Biochemist: How does a small helical binder cover a site that mixes charged side chains, aromatic rings and exposed loops? The target is a green-plant superoxide dismutase.

Target sequence: MATCTASLGSSRTFLRHSFGVSKKYSTPRMRSVGIPRAQFFLKPLPYELDALEPHMSKKTLEFHYGKHHRAYVDNLNKQIENTDFERNTLEEIVKISYNNGNPLAPFNNAGQAWNHDFFWSSLCPGGGGTPEGELLALIERDFGSYEDFEKEFKQAGATQFGAGWVWLVLKDAKLTIVKTPNALTPIIWNYFPLLVVDIWEHAYYLDYQNRRPDYMAIIMENLINWKTVELRLERAKAFINLGKPTIPEL

Starting minibinder: MTQTERDVEDDIIMFLIFVKEQGQSLVAMLQATSEETAEDYLDEYIDAVKAAYEEFVKDIREALS

Predicted structure:
């Protein structure tokens, strides 16, 4: 089934407020007697493992989702067991563990788990093309044209030094392209992410080897879920206009 | 190249990429911290690589069976 519908994850309770600078360690707390349970589960893909063929191979998804993304989730669960983080959402753990640029142990796995959740729903079978409506209008306003945006976004992905991510975000009411290395994510700066593309080698090496520019071109042309990006923009604008947090699942 | 040979090559490549990328994450965390959490990061790297190795061996055996 090749359909490009909006694919948003499950809703989550809004984050509990941080108390600013966190300590470098968590105090263990007593937990209930019983069988320990994993706090987070690997979120199901919004499509079948072969649904992005021929652009992103089934084998790539088996490794990327089934091993890399899974490892981040599993390792995060191990890190936070018997810590104060057990009551936090994934988004809260990312923000708290960033610790103003002095990351605590869970940050890398939490950031990667969050980014990968966002990445899978940024893609769809039969995607690509151009956005419509308000999103297109803002792209034209902030970048000049969709073609200029597309060129700039692809160039940002191709020129990111090392492993990381390329993003379209809403920052201070302006669409902005952001690059982040490793596990960093724009939610630590309270930007509103709209689109992400994974540029770690595990995302493209089986299909494109060292040709990251080809991967970026193929993703933009064939896989971007613009309907999901449009919905993310709508939610970001609603959050800004009402002054209240929306459901954090962006 | 046969399908078995392609599967084995893919499994090797992706295992090596996983180990490399876990190492990149370890180095990044060590560079960002000034505290003795380095042992925790190393332990997590070691644990992740051990688990990946076990899965890699399983995948190779399945490809050859």
């Amino acid at each position: 089934m090749a359909t490009c519908t909006a694919s948003l994850g499950s809703s989550r309770t809004f984050l509990r407020h941080s108390f600013g600078v966190s300590k470098k360690y968590s105090t263990p707390r007593m937990r209930s007697v019983g069988i320990p349970r994993a706090q987070f589960f690997l979120k199901p893909l919004p499509y079948e493992l072969d649904a992005l063929e021929p652009h992103m191979s089934k084998k790539t998804l088996e490794f990327h989702y089934g091993k890399h993304h899974r490892a981040y989730v599993d390792n995060l669960n191990k890190q936070i067991e018997n810590t104060d983080f057990e009551r936090n959402t994934l988004e809260e753990i990312v923000k708290i563990s960033y610790n103003n640029g002095n990351p605590l142990a869970p940050f890398n796995n939490a950031g990667q788990a969050w980014n990968h959740d966002f990445f899978w729903s940024s893609l769809c079978p039969g995607g690509g093309g151009t956005p419509e409506g308000e999103l297109l209008a803002l792209i034209e306003r902030d970048f000049g044209s969709y073609e200029d945006f597309e060129k700039e976004f692809k160039q940002a992905g191709a020129t990111q030094f090392g492993a990381g991510w390329v993003w379209l975000v809403l920052k201070d009411a302006k669409l902005t392209i952001v690059k982040t290395p490793n596990a960093l994510t724009p939610i630590i700066w309270n930007y509103f992410p709209l689109l992400v593309v994974d540029i770690w080698e595990h995302a493209y090496y089986l299909d494109y080897q060292n040709r990251r520019p080809d991967y970026m071109a193929i993703i933009m042309e064939n896989l971007i879920n613009w309907k999901t990006v449009e919905l993310r923009l709508e939610r970001a604008k609603a959050f800004i206009n009402l002054g209240k947090p929306t459901i954090p699942e962006l | 190249m046969t399908q078995t040979e392609r599967d084995v090559e893919d499994d090797i490549i992706m295992f090596l990429i996983f180990v490399k990328e876990q190492g990149q994450s370890l180095v990044a965390m060590l560079q960002a911290t000034s505290e003795e959490t380095a042992e925790d990061y190393l332990d997590e790297y070691i644990d992740a690589v051990k688990a990946a190795y076990e899965e890699f061996v399983k995948d190779i055996r399945e490809a050859l069976s």

Structural biologist: Mainly with its first helix, while the second adds contacts with target K67 and the region around P103. All structures and outcomes here are computed, so experiments could tell a different story.

Biochemist: What happens with E35N, in the binder's second helix?

Structural biologist: E35 has no lasting contact with the target, and the swap ranks about level with the start. Asparagine finds no partner either, so the start remains our working design.

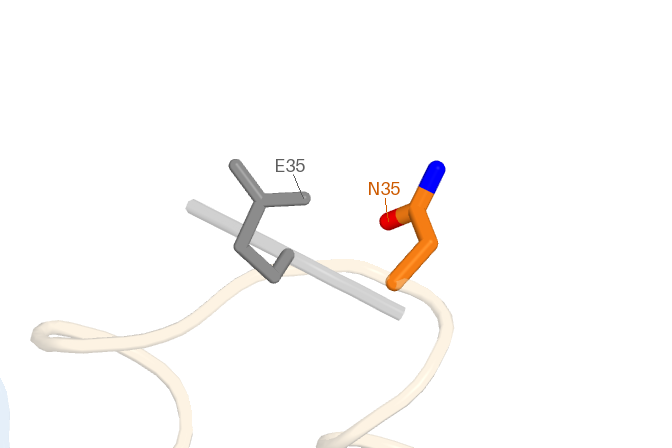
E35N, with the old binder overlaid on the new pose, the old side chain gray and the new orange; target residues, blue in close-ups, are too distant to appear. Throughout, dashed lines are the polar contacts of just the one model drawn; the text counts only contacts that most of the models share.

Biochemist: And E35L, at that same unengaged position?

Structural biologist: The calculation has no preference. Leucine also makes no stable contact, suggesting that this position lies outside the interface. E35 stays.

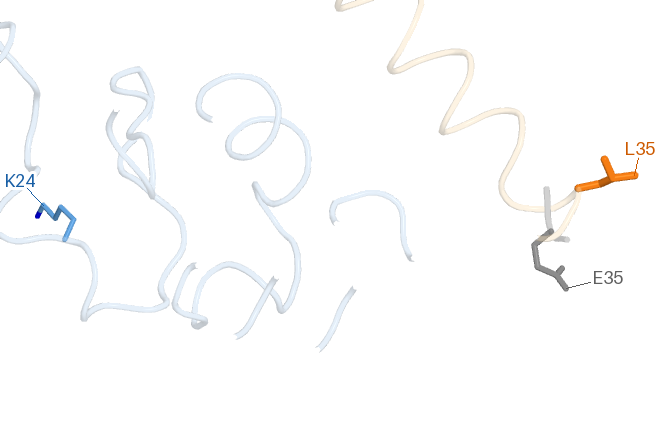
E35L with target K24.

Biochemist: What about E21Q, in the first helix?

Structural biologist: E21 rests against target W200 and H202, hydrogen bonding to H202 and to the backbone of E201 and H202, despite E201's nearby negative charge. The swap ranks worse. Glutamine keeps the packing and the bond to H202 but loses the backbone bonds, which probably outweigh any relief from repulsion. E21 is retained.

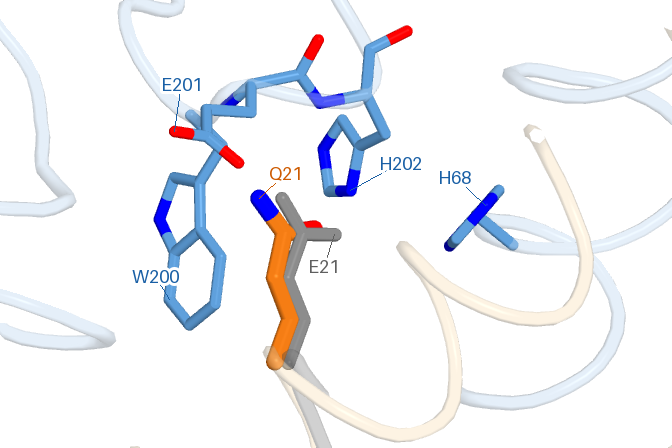
E21Q with target H68, W200, E201 and H202.

Biochemist: How do D11I and T37N fare together?

Structural biologist: D11, in the first helix, forms a salt bridge with target K59, while T37, in the second, has no regular partner. The pair comes out far ahead in the prediction, and both enter the working design. I11 lies against target F63, N37 grazes N102, P103 and L104, and binder D10 gains a bridge to K59. Covering an aromatic ring while a neighbor takes over the charge pairing could explain the gain, but neither swap is tested alone.

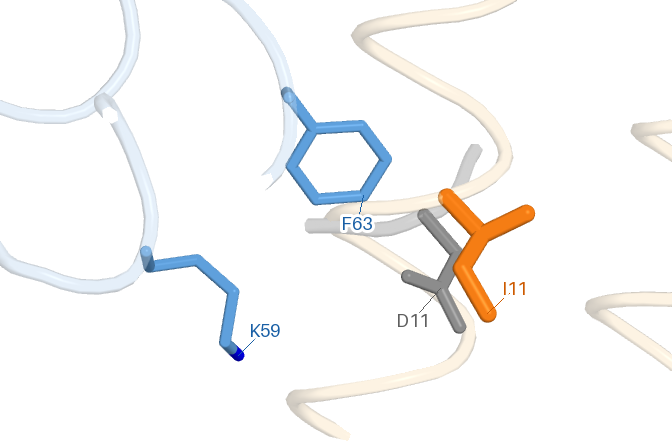
D11I with target K59 and F63.

Biochemist: What of D10A with D40S?

Structural biologist: D10 has that bridge and touches target L206; D40, in the second helix, only brushes A105. This step is disfavored by the calculation and is dropped. A10 still touches K59 and L206 but cannot pair charges, S40 remains marginal, and binder E44 loses a hydrogen bond to target N109. The missing salt bridge is a plausible cause, though the effects are not separated.

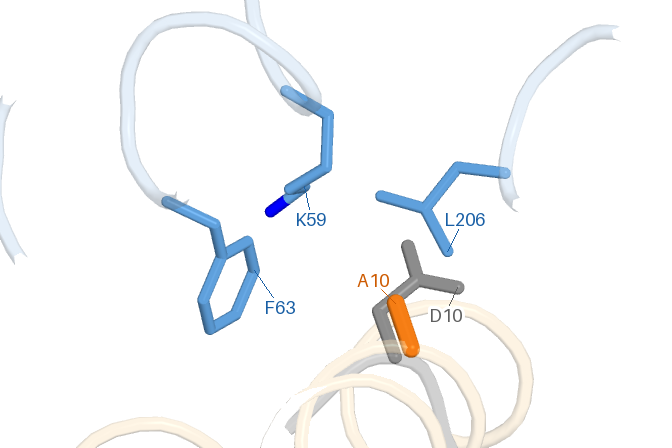
D10A with target K59, F63 and L206.

Biochemist: And Y41L, in the second helix?

Structural biologist: Y41 hydrogen bonds to the backbone of target P103 and leans on L104 and A105. The ranking hardly moves, so Y41 stays. Leucine keeps only the A105 contact, and the contacts do not explain why that loss is tolerated.

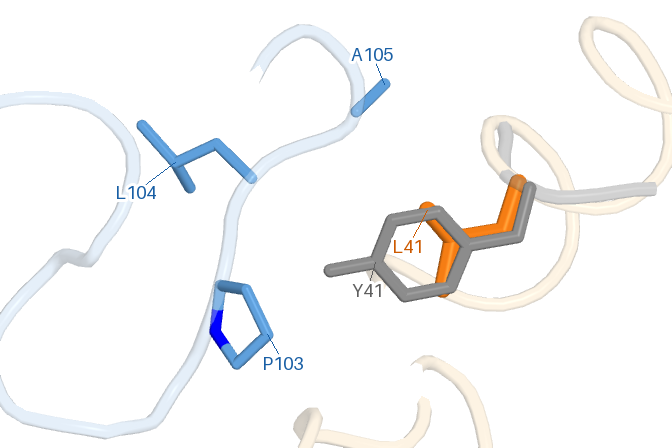
Y41L with target P103, L104 and A105.

Biochemist: A turn along that helix, what does E44A do?

Structural biologist: In the working design, E44 hydrogen bonds to target N109. The swap is computed to be favorable and is carried forward. Alanine merely skims target Q79, so no new contact accounts for the gain. Perhaps the bond does not repay the cost of stripping water from a carboxylate, or alanine steadies the helix.

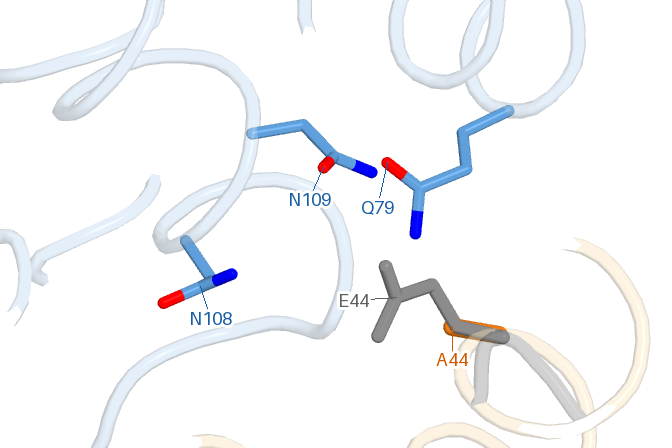
E44A with target Q79, N108 and N109.

Biochemist: What about I13L with E21K, both in the first helix?

Structural biologist: I13 sits against target Y205, and E21 has its hydrogen bonds at E201 and H202. The pair ranks far worse and is discarded. The binder cannot be placed reliably, so its new contacts are unknown. Lysine cannot accept hydrogen bonds as glutamate does, which would fit the E21Q result, but I13L may contribute.

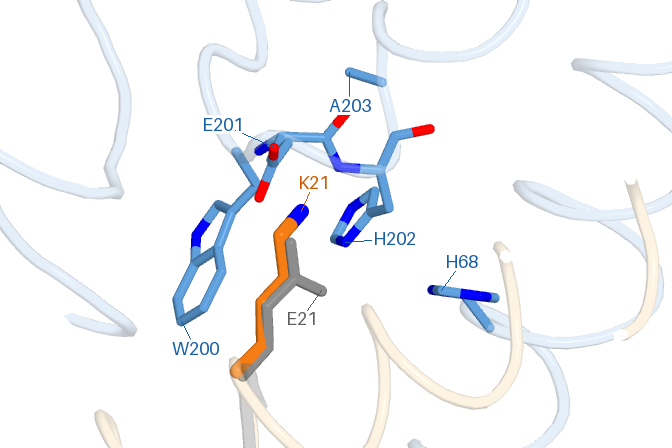
E21K, overlaid on the earlier design's pose, with target H68, W200, E201, H202 and A203.

Biochemist: How does E55D compare?

Structural biologist: E55, in the second helix, forms a salt bridge with target K67. The prediction is essentially a tie, leaving E55 in place. Aspartate keeps the bridge and nestles against K67, so either length of acid seems to serve.

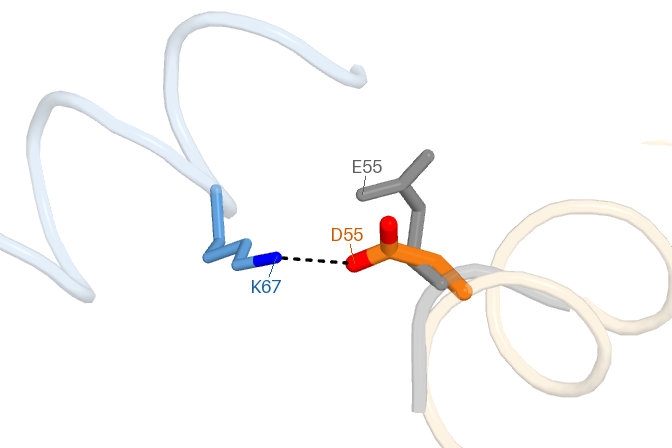
E55D with target K67.

Biochemist: And Q22D, in the first helix?

Structural biologist: Q22 makes only glancing contact with target Y72. The swap is computed to be neutral and is not kept. Aspartate grazes Y72 and N108, probably too lightly to matter, although binder Y41 gains a hydrogen bond to the backbone of target L104.

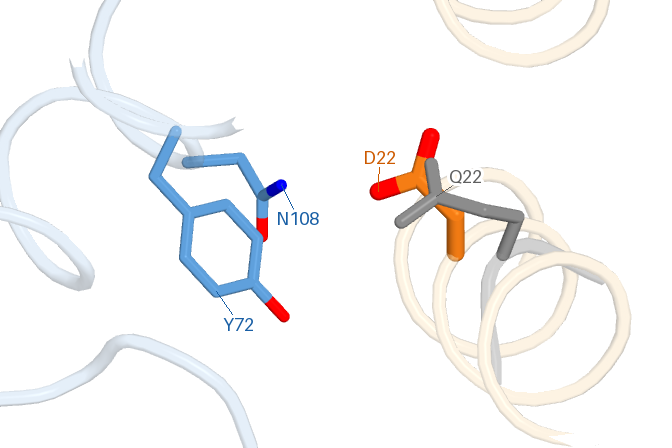
Q22D with target Y72 and N108.

Biochemist: What about nearby Q24T?

Structural biologist: Q24 just reaches target A163 and W200. The variant ranks about the same, so Q24 remains. Threonine brushes target N182, binder Y41 bonds to the L104 backbone, and binder D47 pairs with target K78. Meanwhile, target E201 loses its packing with I17 and its backbone bond to E21. These gains and losses may cancel.

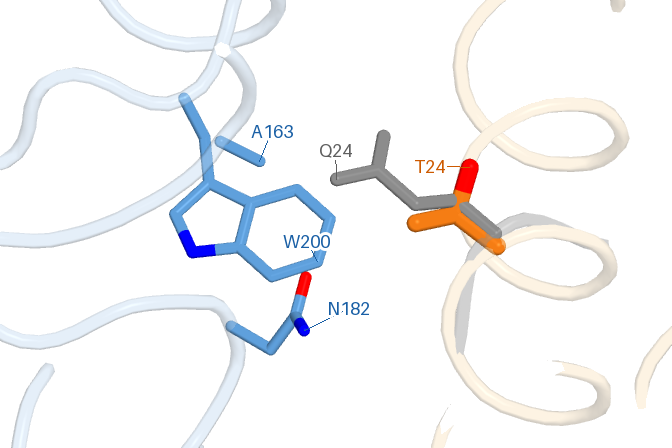
Q24T with target A163, N182 and W200.

Biochemist: Returning to position 11, what does I11Q do?

Structural biologist: I11 lies against target F63. Neither version comes out ahead, and isoleucine stays. Glutamine also covers F63, and binder D47 pairs with target K78. So if position 11 contributes to the earlier gain, reaching F63 or shedding aspartate's charge seems more important than being strongly hydrophobic.

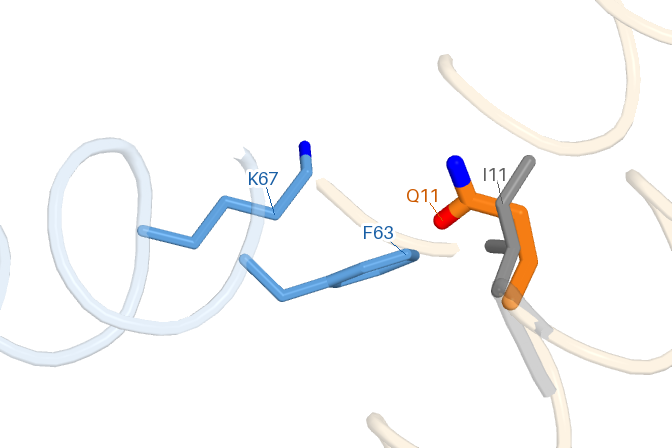
I11Q with target F63 and K67.

Biochemist: And T33G, in the loop between the binder's helices?

Structural biologist: T33 hydrogen bonds to target N102. The swap is favored by the calculation and joins the working design. Glycine itself only skims N102 and P103, but binder M29 gains contact with target A105, and Y41 with the P103 ring. A smaller, more flexible residue may let both helices settle against this target loop.

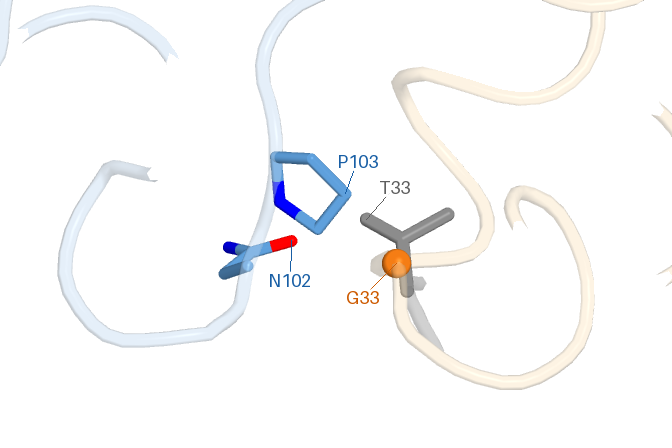
T33G with target N102 and P103.

Biochemist: What comes of R6K with D40A?

Structural biologist: R6, early in the first helix, scarcely reaches target K59, and D40 is similarly marginal at A105. This step leaves the ranking about where it is, and neither swap is adopted. K6 has no persistent contact and A40 still only brushes A105, so both positions appear peripheral.

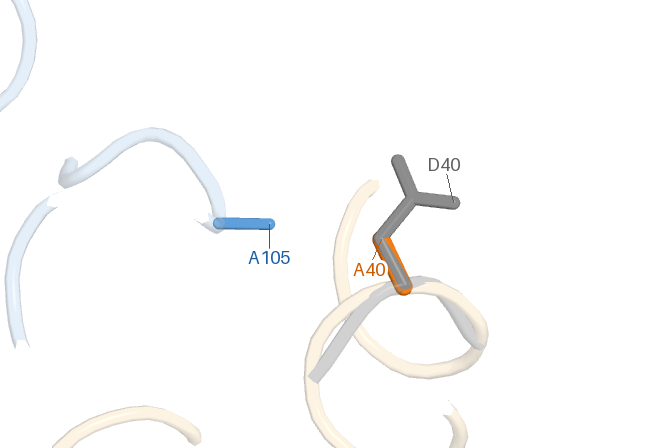
D40A with target A105.

Biochemist: How about D7Y with F18M, in the first helix?

Structural biologist: D7 forms a salt bridge with target K59, and F18 rests on H68 and A71. The pair comes out roughly even, so the working design is unchanged. Y7 trades the bridge for contact with target F63, M18 keeps H68, and binder M14 now reaches H68 too. New packing may offset the losses, though either swap could mask the other's effect.

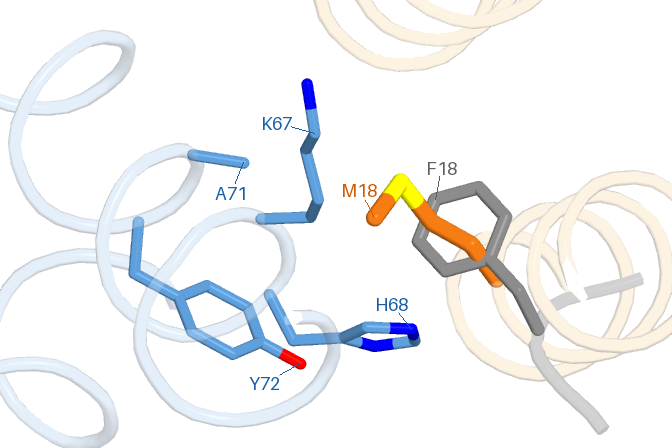
F18M with target K67, H68, A71 and Y72.

Biochemist: And M14S, in the middle of that helix?

Structural biologist: M14 fits among target F63, H202 and L206. The calculation rates the two about equally, and M14 stays. Serine keeps the F63 contact and hydrogen bonds to target H68, while binder I13 picks up L206, which may compensate for the lost bulk.

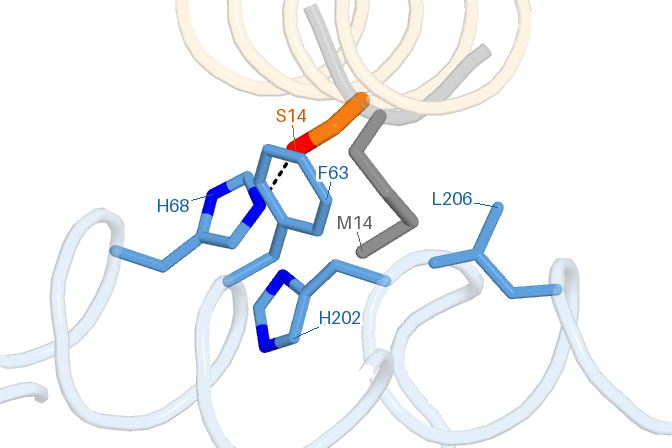
M14S with target F63, H68, H202 and L206.

Biochemist: Which design ranks best overall?

Structural biologist: The one carrying D11I, T33G, T37N and E44A. It ranks far better than the start, and its interface is predicted with confidence.

Its sequence: MTQTERDVEDIIIMFLIFVKEQGQSLVAMLQAGSEENAEDYLDAYIDAVKAAYEEFVKDIREALS

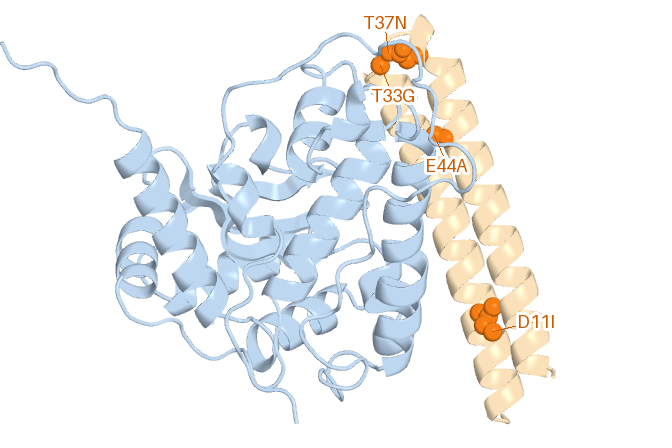
The final complex, with the target pale blue, the binder pale orange and side chains that differ from the start as orange spheres.

Biochemist: So what does this target want from a binder?

Structural biologist: The predictions favor glutamate at binder position 21, hydrogen bonding at target E201 and H202. Along the same helix, the best design sets I11, I13, M14, I17 and F18 against the surface formed by target F63, H68, H202, Y205 and L206. There is some latitude, since glutamine at 11 or serine at 14 ranks about as well. Acids meet the target's lysines: D7 and D10 at K59, and E55 and D59 at K67, with either acid serving at 55.

At the target loop around P103, binder M29, A32 and Y41 supply packing, with leucine tolerated at 41, and S34 hydrogen bonds to target N102. Nearby, the predictions favor small residues, glycine at 33 and alanine at 44, even at the cost of a side-chain hydrogen bond. They argue against glutamine at 21 and, on the less direct evidence of paired swaps, against lysine there or removing the acid at 10.